# Mutating a minibinder against a bacterial CoA-binding protein

The starting design is a 70-residue minibinder that lays two helices and a loop against a bacterial CoA-binding domain-containing protein.

Target: MDLKEIMNYKTYVVLGSTDNEEKYAYKIKKTLLENDCLAVGVPKDYQSIDEVPFEIDVLDFCINPKFGLELLKNSTKNIKAAVFQPGAENQDIENILKEKNIPFIKGCLLVGCSLYGKK

Starting design: GVDYANLSKREKKFYDNAFDWIKEQYDENGEMTEKLAVDIVRAFLPEFTESQIKDVAAQLRKKLAKVINN

Predicted complex (target, then binder):
């Protein structure tokens, strides 16, 4: 699974400070929306992953791994794939994703949108 | 080495975005290791060779040092 395959998905949850225009998570959410994707932020648009009211294709980790772990380990939502911004990964998170059979990559969704975006 | 002035518009965009993410990671963690900087640049400029990626990572770590010392 690679970044091109990830960008075929439509629904995204960005873990991070998606409401702060100085933060990278904000840029990711904005760019996904500009590329005709459905994107929301956790914990900013919804407080938890399970509160997201739609099926989640991609979970993007753009948050301190300590908080990303907390959000993921408390979730029972079905997730098809995960993407880590470099530095957001941690072994405990990866172990949970493997136990749940969720494939994951390390990559940048802004690069994905630039290379493979519909617009 | 990699010269910013010779980069394409898209390469400059992702060079600059890589620095934004480097700065954000530094602000969160209080450090920016060579390994993490290389990982970031590889993700943002995936078409670069490993030699180019390592060079850009070194440039951006040097830029970070200047920013945090001002």
């Amino acid at each position: 699974m690679d970044l091109k395959e990830i960008m075929n998905y439509k629904t995204y949850v960005v873990l991070g400070s998606t409401d702060n225009e100085e933060k990278y998570a904000y840029k990711i959410k904005k760019t996904l929306l500009e590329n005709d994707c459905l994107a929301v932020g956790v914990p900013k648009d919804y407080q938890s992953i399970d509160e997201v009211p739609f099926e989640i294709d991609v979970l993007d980790f753009c948050i301190n791994p300590k908080f990303g772990l907390e959000l993921l380990k408390n979730s029972t939502k079905n997730i098809k794939a995960a993407v880590f911004q470099p530095g957001a990964e941690n072994q405990d998170i990866e172990n949970i994703l493997k136990e749940k059979n969720i494939p994951f990559i390390k990559g940048c969704l802004l690069v994905g949108c630039s290379l493979y975006g519909k617009k | 080495g990699v010269d910013y002035a010779n980069l394409s518009k898209r390469e400059k965009k992702f060079y600059d975005n890589a620095f934004d993410w480097i700065k954000e990671q530094y602000d969160e963690n209080g450090e920016m290791t060579e390994k993490l900087a290389v990982d970031i640049v590889r993700a943002f400029l995936p078409e670069f060779t490993e030699s180019q990626i390592k060079d850009v990572a070194a440039q951006l770590r040097k830029k970070l040092a200047k920013v945090i010392n001002n």

Every structure and binding effect described here comes from computation, not from measurement.

On the binder's first helix, Phe14 rests against target Leu110, Val111 and Ser114, while Trp21 sits between target Tyr24 and the loop carrying Pro86. Asp20, Glu24 and Glu28 add polar contacts. From the second helix, Leu36 and Ala43 meet target Pro86, and Phe44 meets target Tyr24 and Cys108. Each mutant is built on the running best and compared with it.

## Gln25Asp

Binder Gln25, on the first helix, only grazes target Pro86 and Gly87. With aspartate there, predicted affinity falls sharply. The mutant cannot be placed reliably on the target. So light a contact hardly explains this, though a carboxylate may be unwelcome beside the loop's backbone carbonyls.

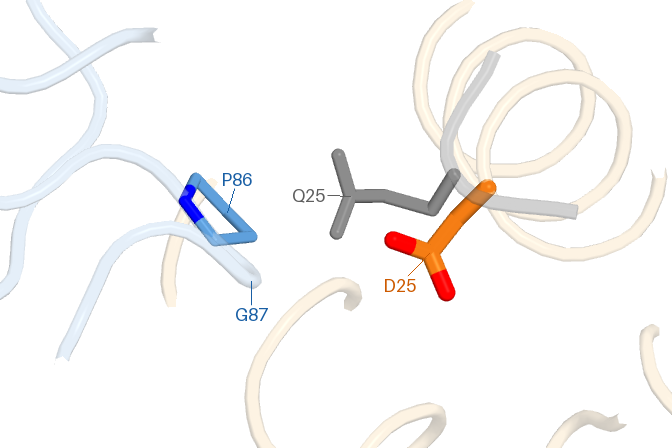
Gln25Asp beside target Pro86 and Gly87, with the old side chain in gray, the new one in orange and target residues in blue. Dashes in these pictures mark polar contacts in a single prediction; the text goes by what most predictions agree on, which may be fewer bonds.

## Leu36Ile

Binder Leu36 leans on target Pro86 from the second helix. Swapping it for its isomer is predicted to be very damaging. Ile36 makes no lasting contact with the target, and binder Glu28 no longer rests against target Asn64. Isoleucine branches closer to the backbone, which may fit this helical position poorly.

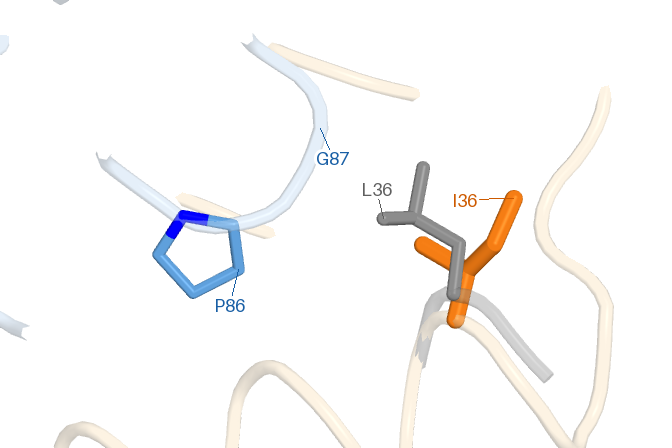
Leu36Ile with target Pro86 and Gly87.

## Leu36Asn

The same leucine, in contact with target Pro86, now becomes a polar asparagine. Predicted affinity decreases steeply. Asn36 has no consistent hold on the target, although that alone may not account for the size of the drop.

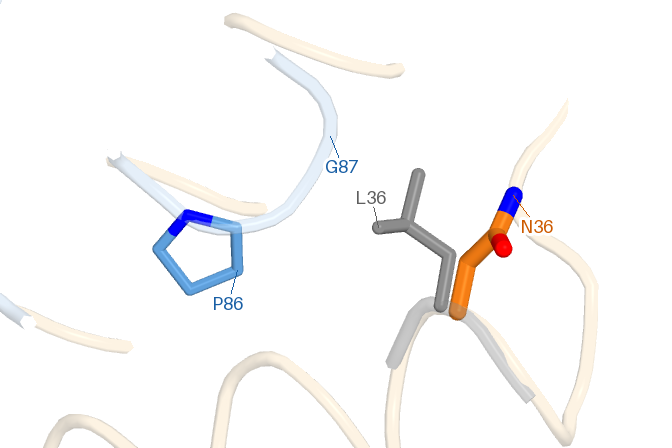
Leu36Asn near target Pro86 and Gly87.

## Pro46Tyr

Binder Pro46 lies in the loop after the second helix, against target Val111. With tyrosine in its place, the modelled interaction gets much weaker, and no dependable binding arrangement emerges. Proline may hold the loop in shape, or the large ring may lack room.

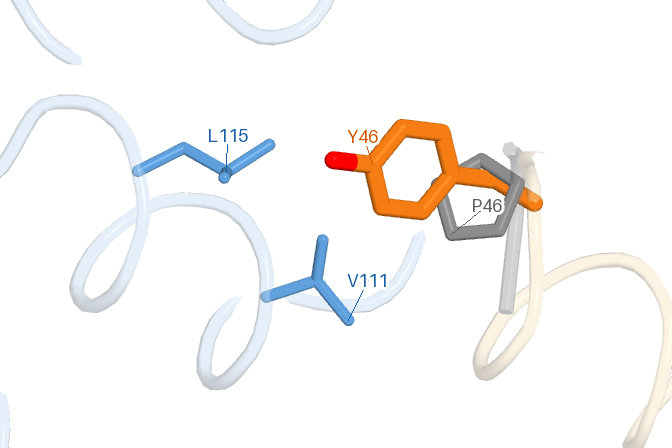
Pro46Tyr with target Val111 and Leu115.

## Trp21Tyr

Binder Trp21 touches target Tyr24, Cys62 and Gln85 and hydrogen-bonds to the backbone of Pro86. Tyrosine here is predicted to be advantageous, and the mutant becomes the running best.

Tyr21 gives up target Cys62 and Gln85 but keeps the Tyr24 contact and the hydrogen bond, and it now lies against Pro86 itself. Aromatic rings pair well with proline, and the smaller ring probably fits this space more comfortably while still offering a hydrogen-bond donor.

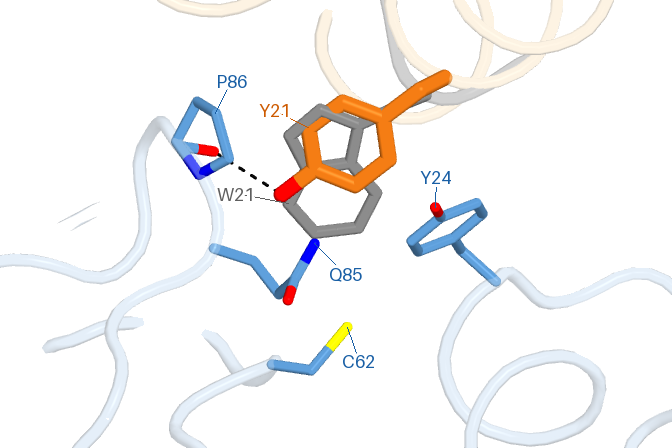
Trp21Tyr among target Tyr24, Cys62, Gln85 and Pro86.

## Glu47His

Binder Glu47, in the loop, brushes target Leu115. Histidine is predicted to be tolerated, with no clear gain, so it is not kept. His47 is just as peripheral. Elsewhere, binder Arg10 gains contact with target Leu115 and binder Glu24 with target Tyr24, while binder Phe14 and Leu36 lose target Leu110 and Pro86, respectively. These shifts may cancel out.

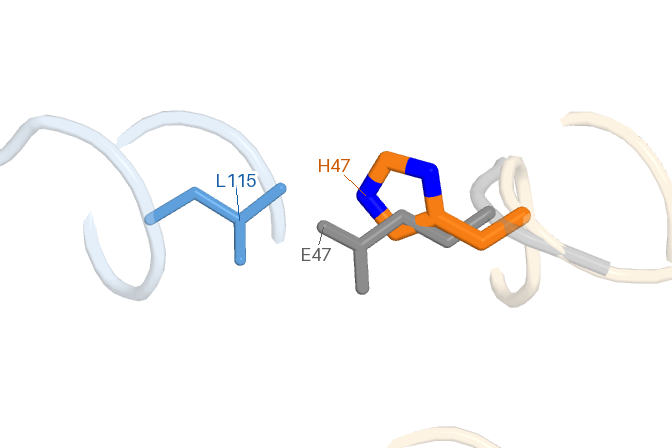
Glu47His next to target Leu115.

## Phe14Tyr + Tyr21Leu + Leu36Phe

Binder Phe14 covers target Leu110, Val111 and Ser114, Tyr21 bridges target Tyr24 and Pro86, and Leu36 also meets Pro86. With all three replaced, predicted affinity falls a long way.

Tyr14 adds a hydrogen bond to the backbone of target Leu110, and Phe36 reaches target Pro86 and Gly87. Leu21 keeps its nonpolar contacts but cannot hydrogen-bond to Pro86. That loss is a plausible cause, though the mutations' effects cannot be separated.

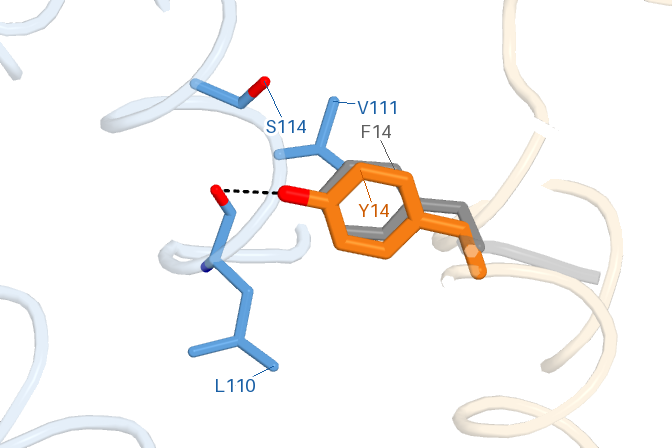
Phe14Tyr, one of this mutant's changes, with target Leu110, Val111 and Ser114.

## Phe14Tyr + Asp39Leu + Ile40Ala

Binder Phe14 starts against target Leu110, Val111 and Ser114. On the second helix, Asp39 sits near the like-charged target Glu89, and Ile40 touches target Pro86. The combination is predicted to be damaging.

Tyr14 hydrogen-bonds to target Ser114 and the Leu110 backbone, Leu39 removes the charge repulsion while only skimming the target, and Ala40 still meets Pro86. These contacts do not explain the decline, though alanine's smaller surface may contribute.

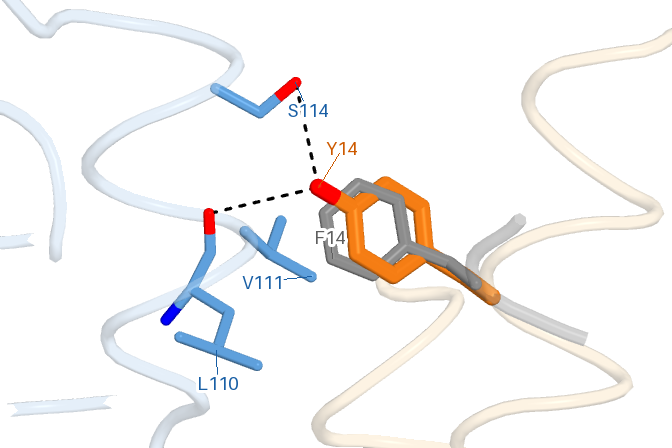
The Phe14Tyr part of the mutant, against target Leu110, Val111 and Ser114.

## Phe14Leu

Here binder Phe14, spread across target Leu110, Val111 and Ser114, changes alone. The modelled interaction gets far weaker. Leu14 retains only Val111, suggesting that it leaves too much of this patch uncovered. New contacts from binder Glu24 to target Tyr24 and binder Phe44 to target Val111 do not compensate.

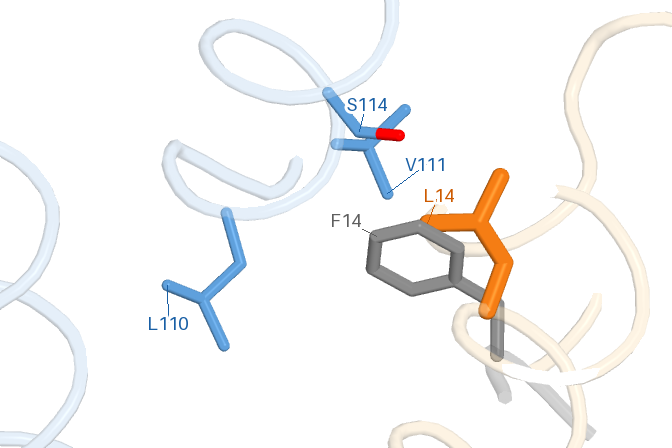
Phe14Leu beside target Leu110, Val111 and Ser114.

## Leu36Asp

Binder Leu36, resting on target Pro86, becomes aspartate. Predicted affinity is essentially unchanged, and the running best stands. Asp36 has no stable target contact, just like isoleucine and asparagine before it, so contacts do not explain the different outcomes. Those mutants had Trp21 in the binder, and position 36 may matter less alongside Tyr21.

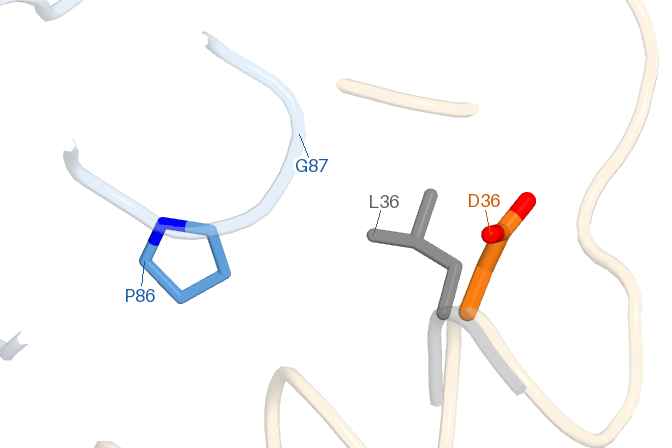
Leu36Asp with target Pro86 and Gly87.

## Glu28Ser + Ala43Asn + Pro46Lys

Binder Glu28 hydrogen-bonds to target Asn64, Ala43 nestles against target Pro86 and Gly107, and Pro46 touches target Val111. Predicted affinity decreases when all three change.

Ser28 loses touch with the target, Asn43 trades Gly107 for Lys106, and Lys46 reaches target Leu3 as well as Val111. Binder Leu36 and Ile40 both come off target Pro86. The bulkier residue at 43 may be nudging the second helix away, but no mutant tests it alone.

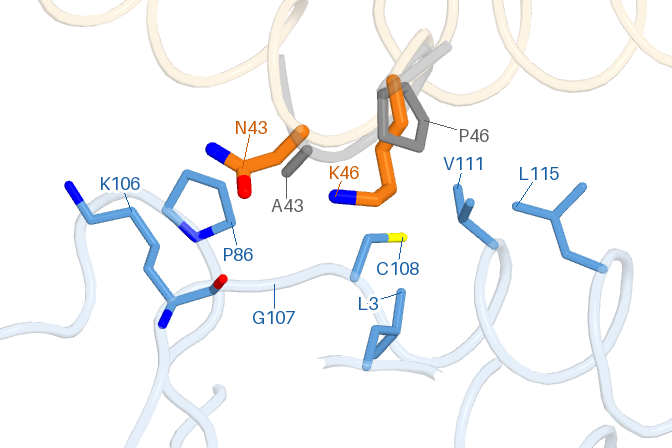
Ala43Asn and Pro46Lys, with target residues including Leu3, Pro86, Lys106, Gly107 and Val111.

## Arg10Ile

Binder Arg10, early in the first helix, makes only glancing contact with target Ser114 and Leu115. Isoleucine leaves predicted affinity about level and is not carried forward. Ile10 stays equally marginal while neighboring contacts shuffle, with binder Lys13 gaining a hydrogen bond to target Ser114. This edge position seems to contribute little.

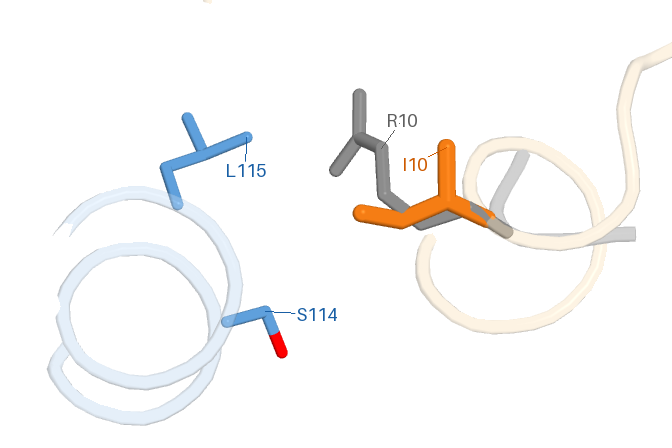
Arg10Ile near target Ser114 and Leu115.

## Glu28Asp + Phe44Tyr + Pro46Phe

Binder Glu28 engages target Asn64, Phe44 lies against target Tyr24 and Cys108, and Pro46 meets target Val111. Together the mutations are predicted to be severely damaging, and the binder's position becomes uncertain. This echoes Pro46Tyr, making an aromatic ring at 46 a suspect, although the other mutations may contribute.

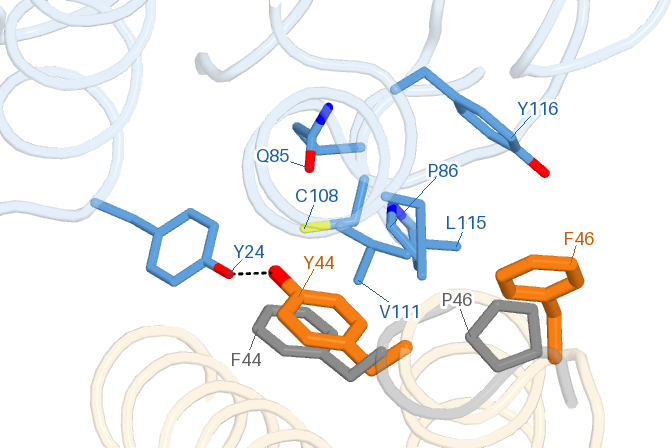
Phe44Tyr and Pro46Phe, with target residues including Tyr24, Cys108, Val111 and Leu115.

## Phe44Tyr

This mutant adds only a hydroxyl to binder Phe44, the ring against target Tyr24 and Cys108. The modelled interaction gets weaker. Tyr44 keeps both contacts and gains a hydrogen bond to target Gln85, which may not repay the cost of taking the hydroxyl out of water.

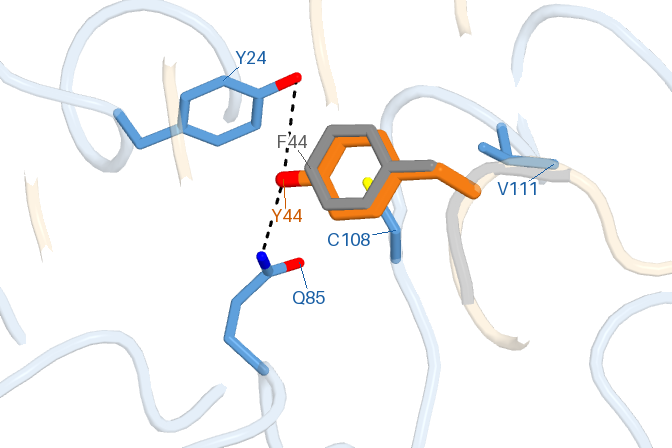
Phe44Tyr among target Tyr24, Gln85, Cys108 and Val111.

## Tyr21Met

Binder Tyr21 contacts target Tyr24 and Pro86 and hydrogen-bonds to the latter's backbone. Methionine makes predicted affinity fall markedly. Met21 touches both residues but lacks the hydrogen bond, and a new one from binder Gln25 to the Pro86 backbone does not rescue it. Nonpolar bulk alone appears insufficient here.

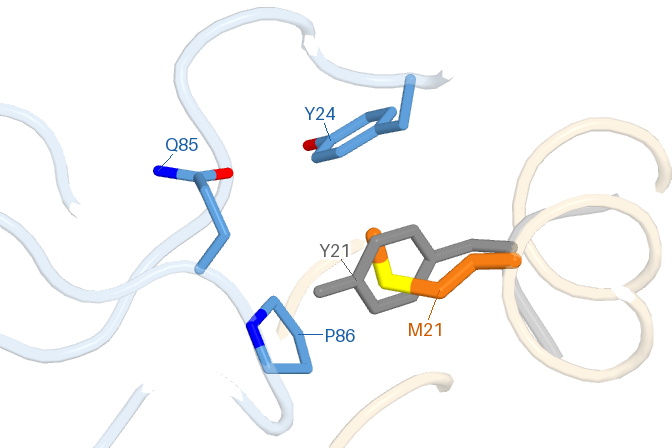
Tyr21Met with target Tyr24, Gln85 and Pro86.

## Phe14Leu + Asn17His + Glu47His

Binder Phe14 covers target Leu110, Val111 and Ser114, Asn17 hydrogen-bonds to target Lys27, and Glu47 brushes target Leu115. Predicted affinity rises, and this mutant becomes the running best with all three mutations.

Leu14 again keeps only target Val111, but His17 now lies against target Leu110 and Tyr24, hydrogen-bonding to Tyr24 through both side chain and backbone. His47 settles against target Leu115 and hydrogen-bonds to Tyr116.

On their own, Phe14Leu is predicted to be very damaging and Glu47His neutral. His17 may therefore be filling space that the phenylalanine vacates. Asn17His is never tried alone, however, so the gain belongs to the combination.

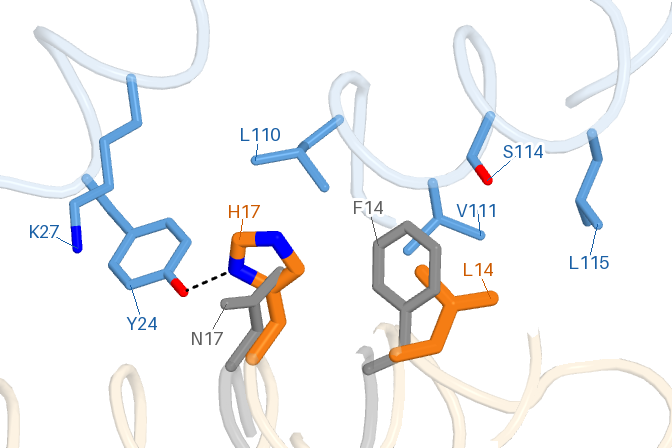
Phe14Leu and Asn17His, with target Tyr24, Lys27, Leu110, Val111, Ser114 and Leu115.

## His17Gln + Glu24Gln + Glu28Asp

Binder His17 holds target Tyr24 and Leu110, Glu24 touches target Lys23 and hydrogen-bonds to the Tyr24 backbone, and Glu28 now forms a salt bridge with Lys23. Changing all three makes the modelled interaction much weaker.

Gln24 and Asp28 preserve their predecessors' contacts, whereas Gln17 scarcely reaches target Tyr24. Losing the histidine is the likeliest cause, although removing a negative charge near target Lys23 could also matter.

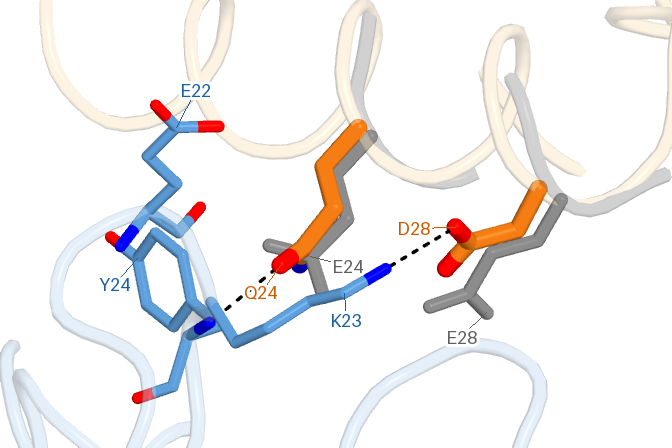
Glu24Gln and Glu28Asp beside target Glu22, Lys23 and Tyr24.

## Tyr21Trp + Leu36Arg + Phe44Ile

Binder Tyr21 spans target Tyr24 and Pro86, Leu36 now only skims target Pro86 and Gly87, and Phe44 touches target Tyr24, Cys108 and Val111. Predicted affinity decreases drastically, with no trustworthy placement for the mutant. Altering both aromatic residues beside target Tyr24 may disrupt the center of the interface, but Arg36 could share the blame.

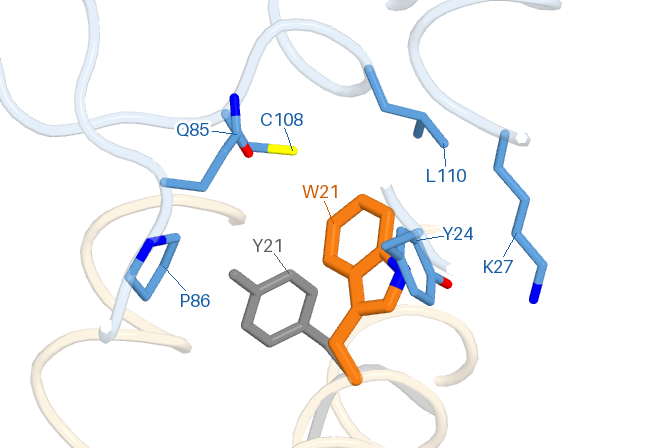
Tyr21Trp, with the mutant laid onto the earlier design's pose, among target residues including Tyr24, Gln85 and Pro86.

## Tyr21Arg

Binder Tyr21, with its ring against target Tyr24 and Pro86 and its hydrogen bond to the Pro86 backbone, becomes arginine. This is predicted to be strongly damaging. Arg21 keeps the hydrogen bond and the Tyr24 contact but no longer lies against Pro86. Set beside methionine, this suggests that the position needs a donor and a well-fitting ring together.

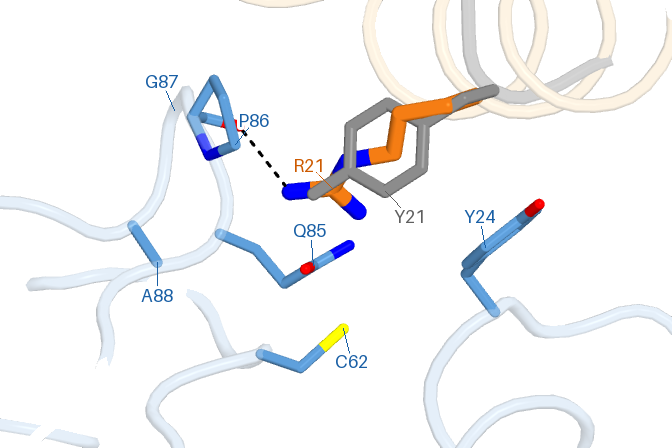
Tyr21Arg with target residues including Tyr24, Gln85 and Pro86.

## What the predictions favor

The best design overall carries Phe14Leu + Asn17His + Trp21Tyr + Glu47His. Its predicted affinity is far above that of the start, and its interface is modelled with confidence.

Final design: GVDYANLSKREKKLYDHAFDYIKEQYDENGEMTEKLAVDIVRAFLPHFTESQIKDVAAQLRKKLAKVINN

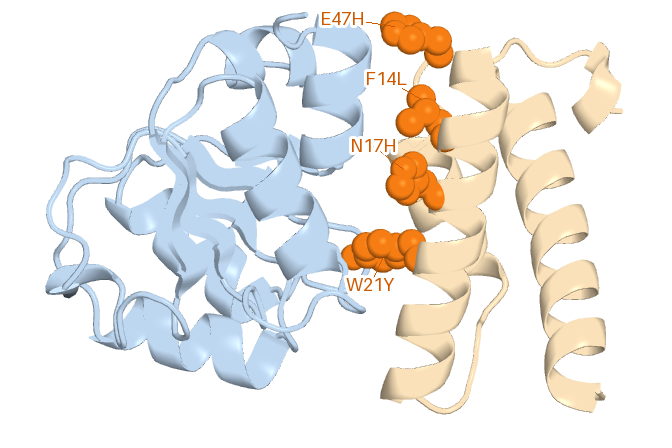
The final complex, with the target in pale blue, the binder in pale orange and the side chains that differ from the start as orange spheres.

The predictions favor a binder that surrounds target Tyr24 and Pro86. Tyrosine is the best residue tried at binder position 21, touching both and hydrogen-bonding to the Pro86 backbone. Position 44 prefers phenylalanine to tyrosine, and binder Ile40 and the small Ala43 complete the cover over Pro86.

Along the target helix from Leu110 to Tyr116, the favored arrangement is binder Leu14 and Pro46 against Val111, His17 linking Leu110 to Tyr24, and His47 at Leu115 and Tyr116. The binder keeps Glu24 and Glu28 by target Lys23, while position 10 appears more forgiving.

The predictions argue against methionine or arginine at binder position 21, aspartate at 25, aromatic rings at 46, and leucine at 14 without its accompanying mutations. Position 36 is erratic, and nothing tried there improves on leucine. An extra hydrogen bond is no guarantee of a gain, as this target seems to reward one most when the side chain also fits snugly.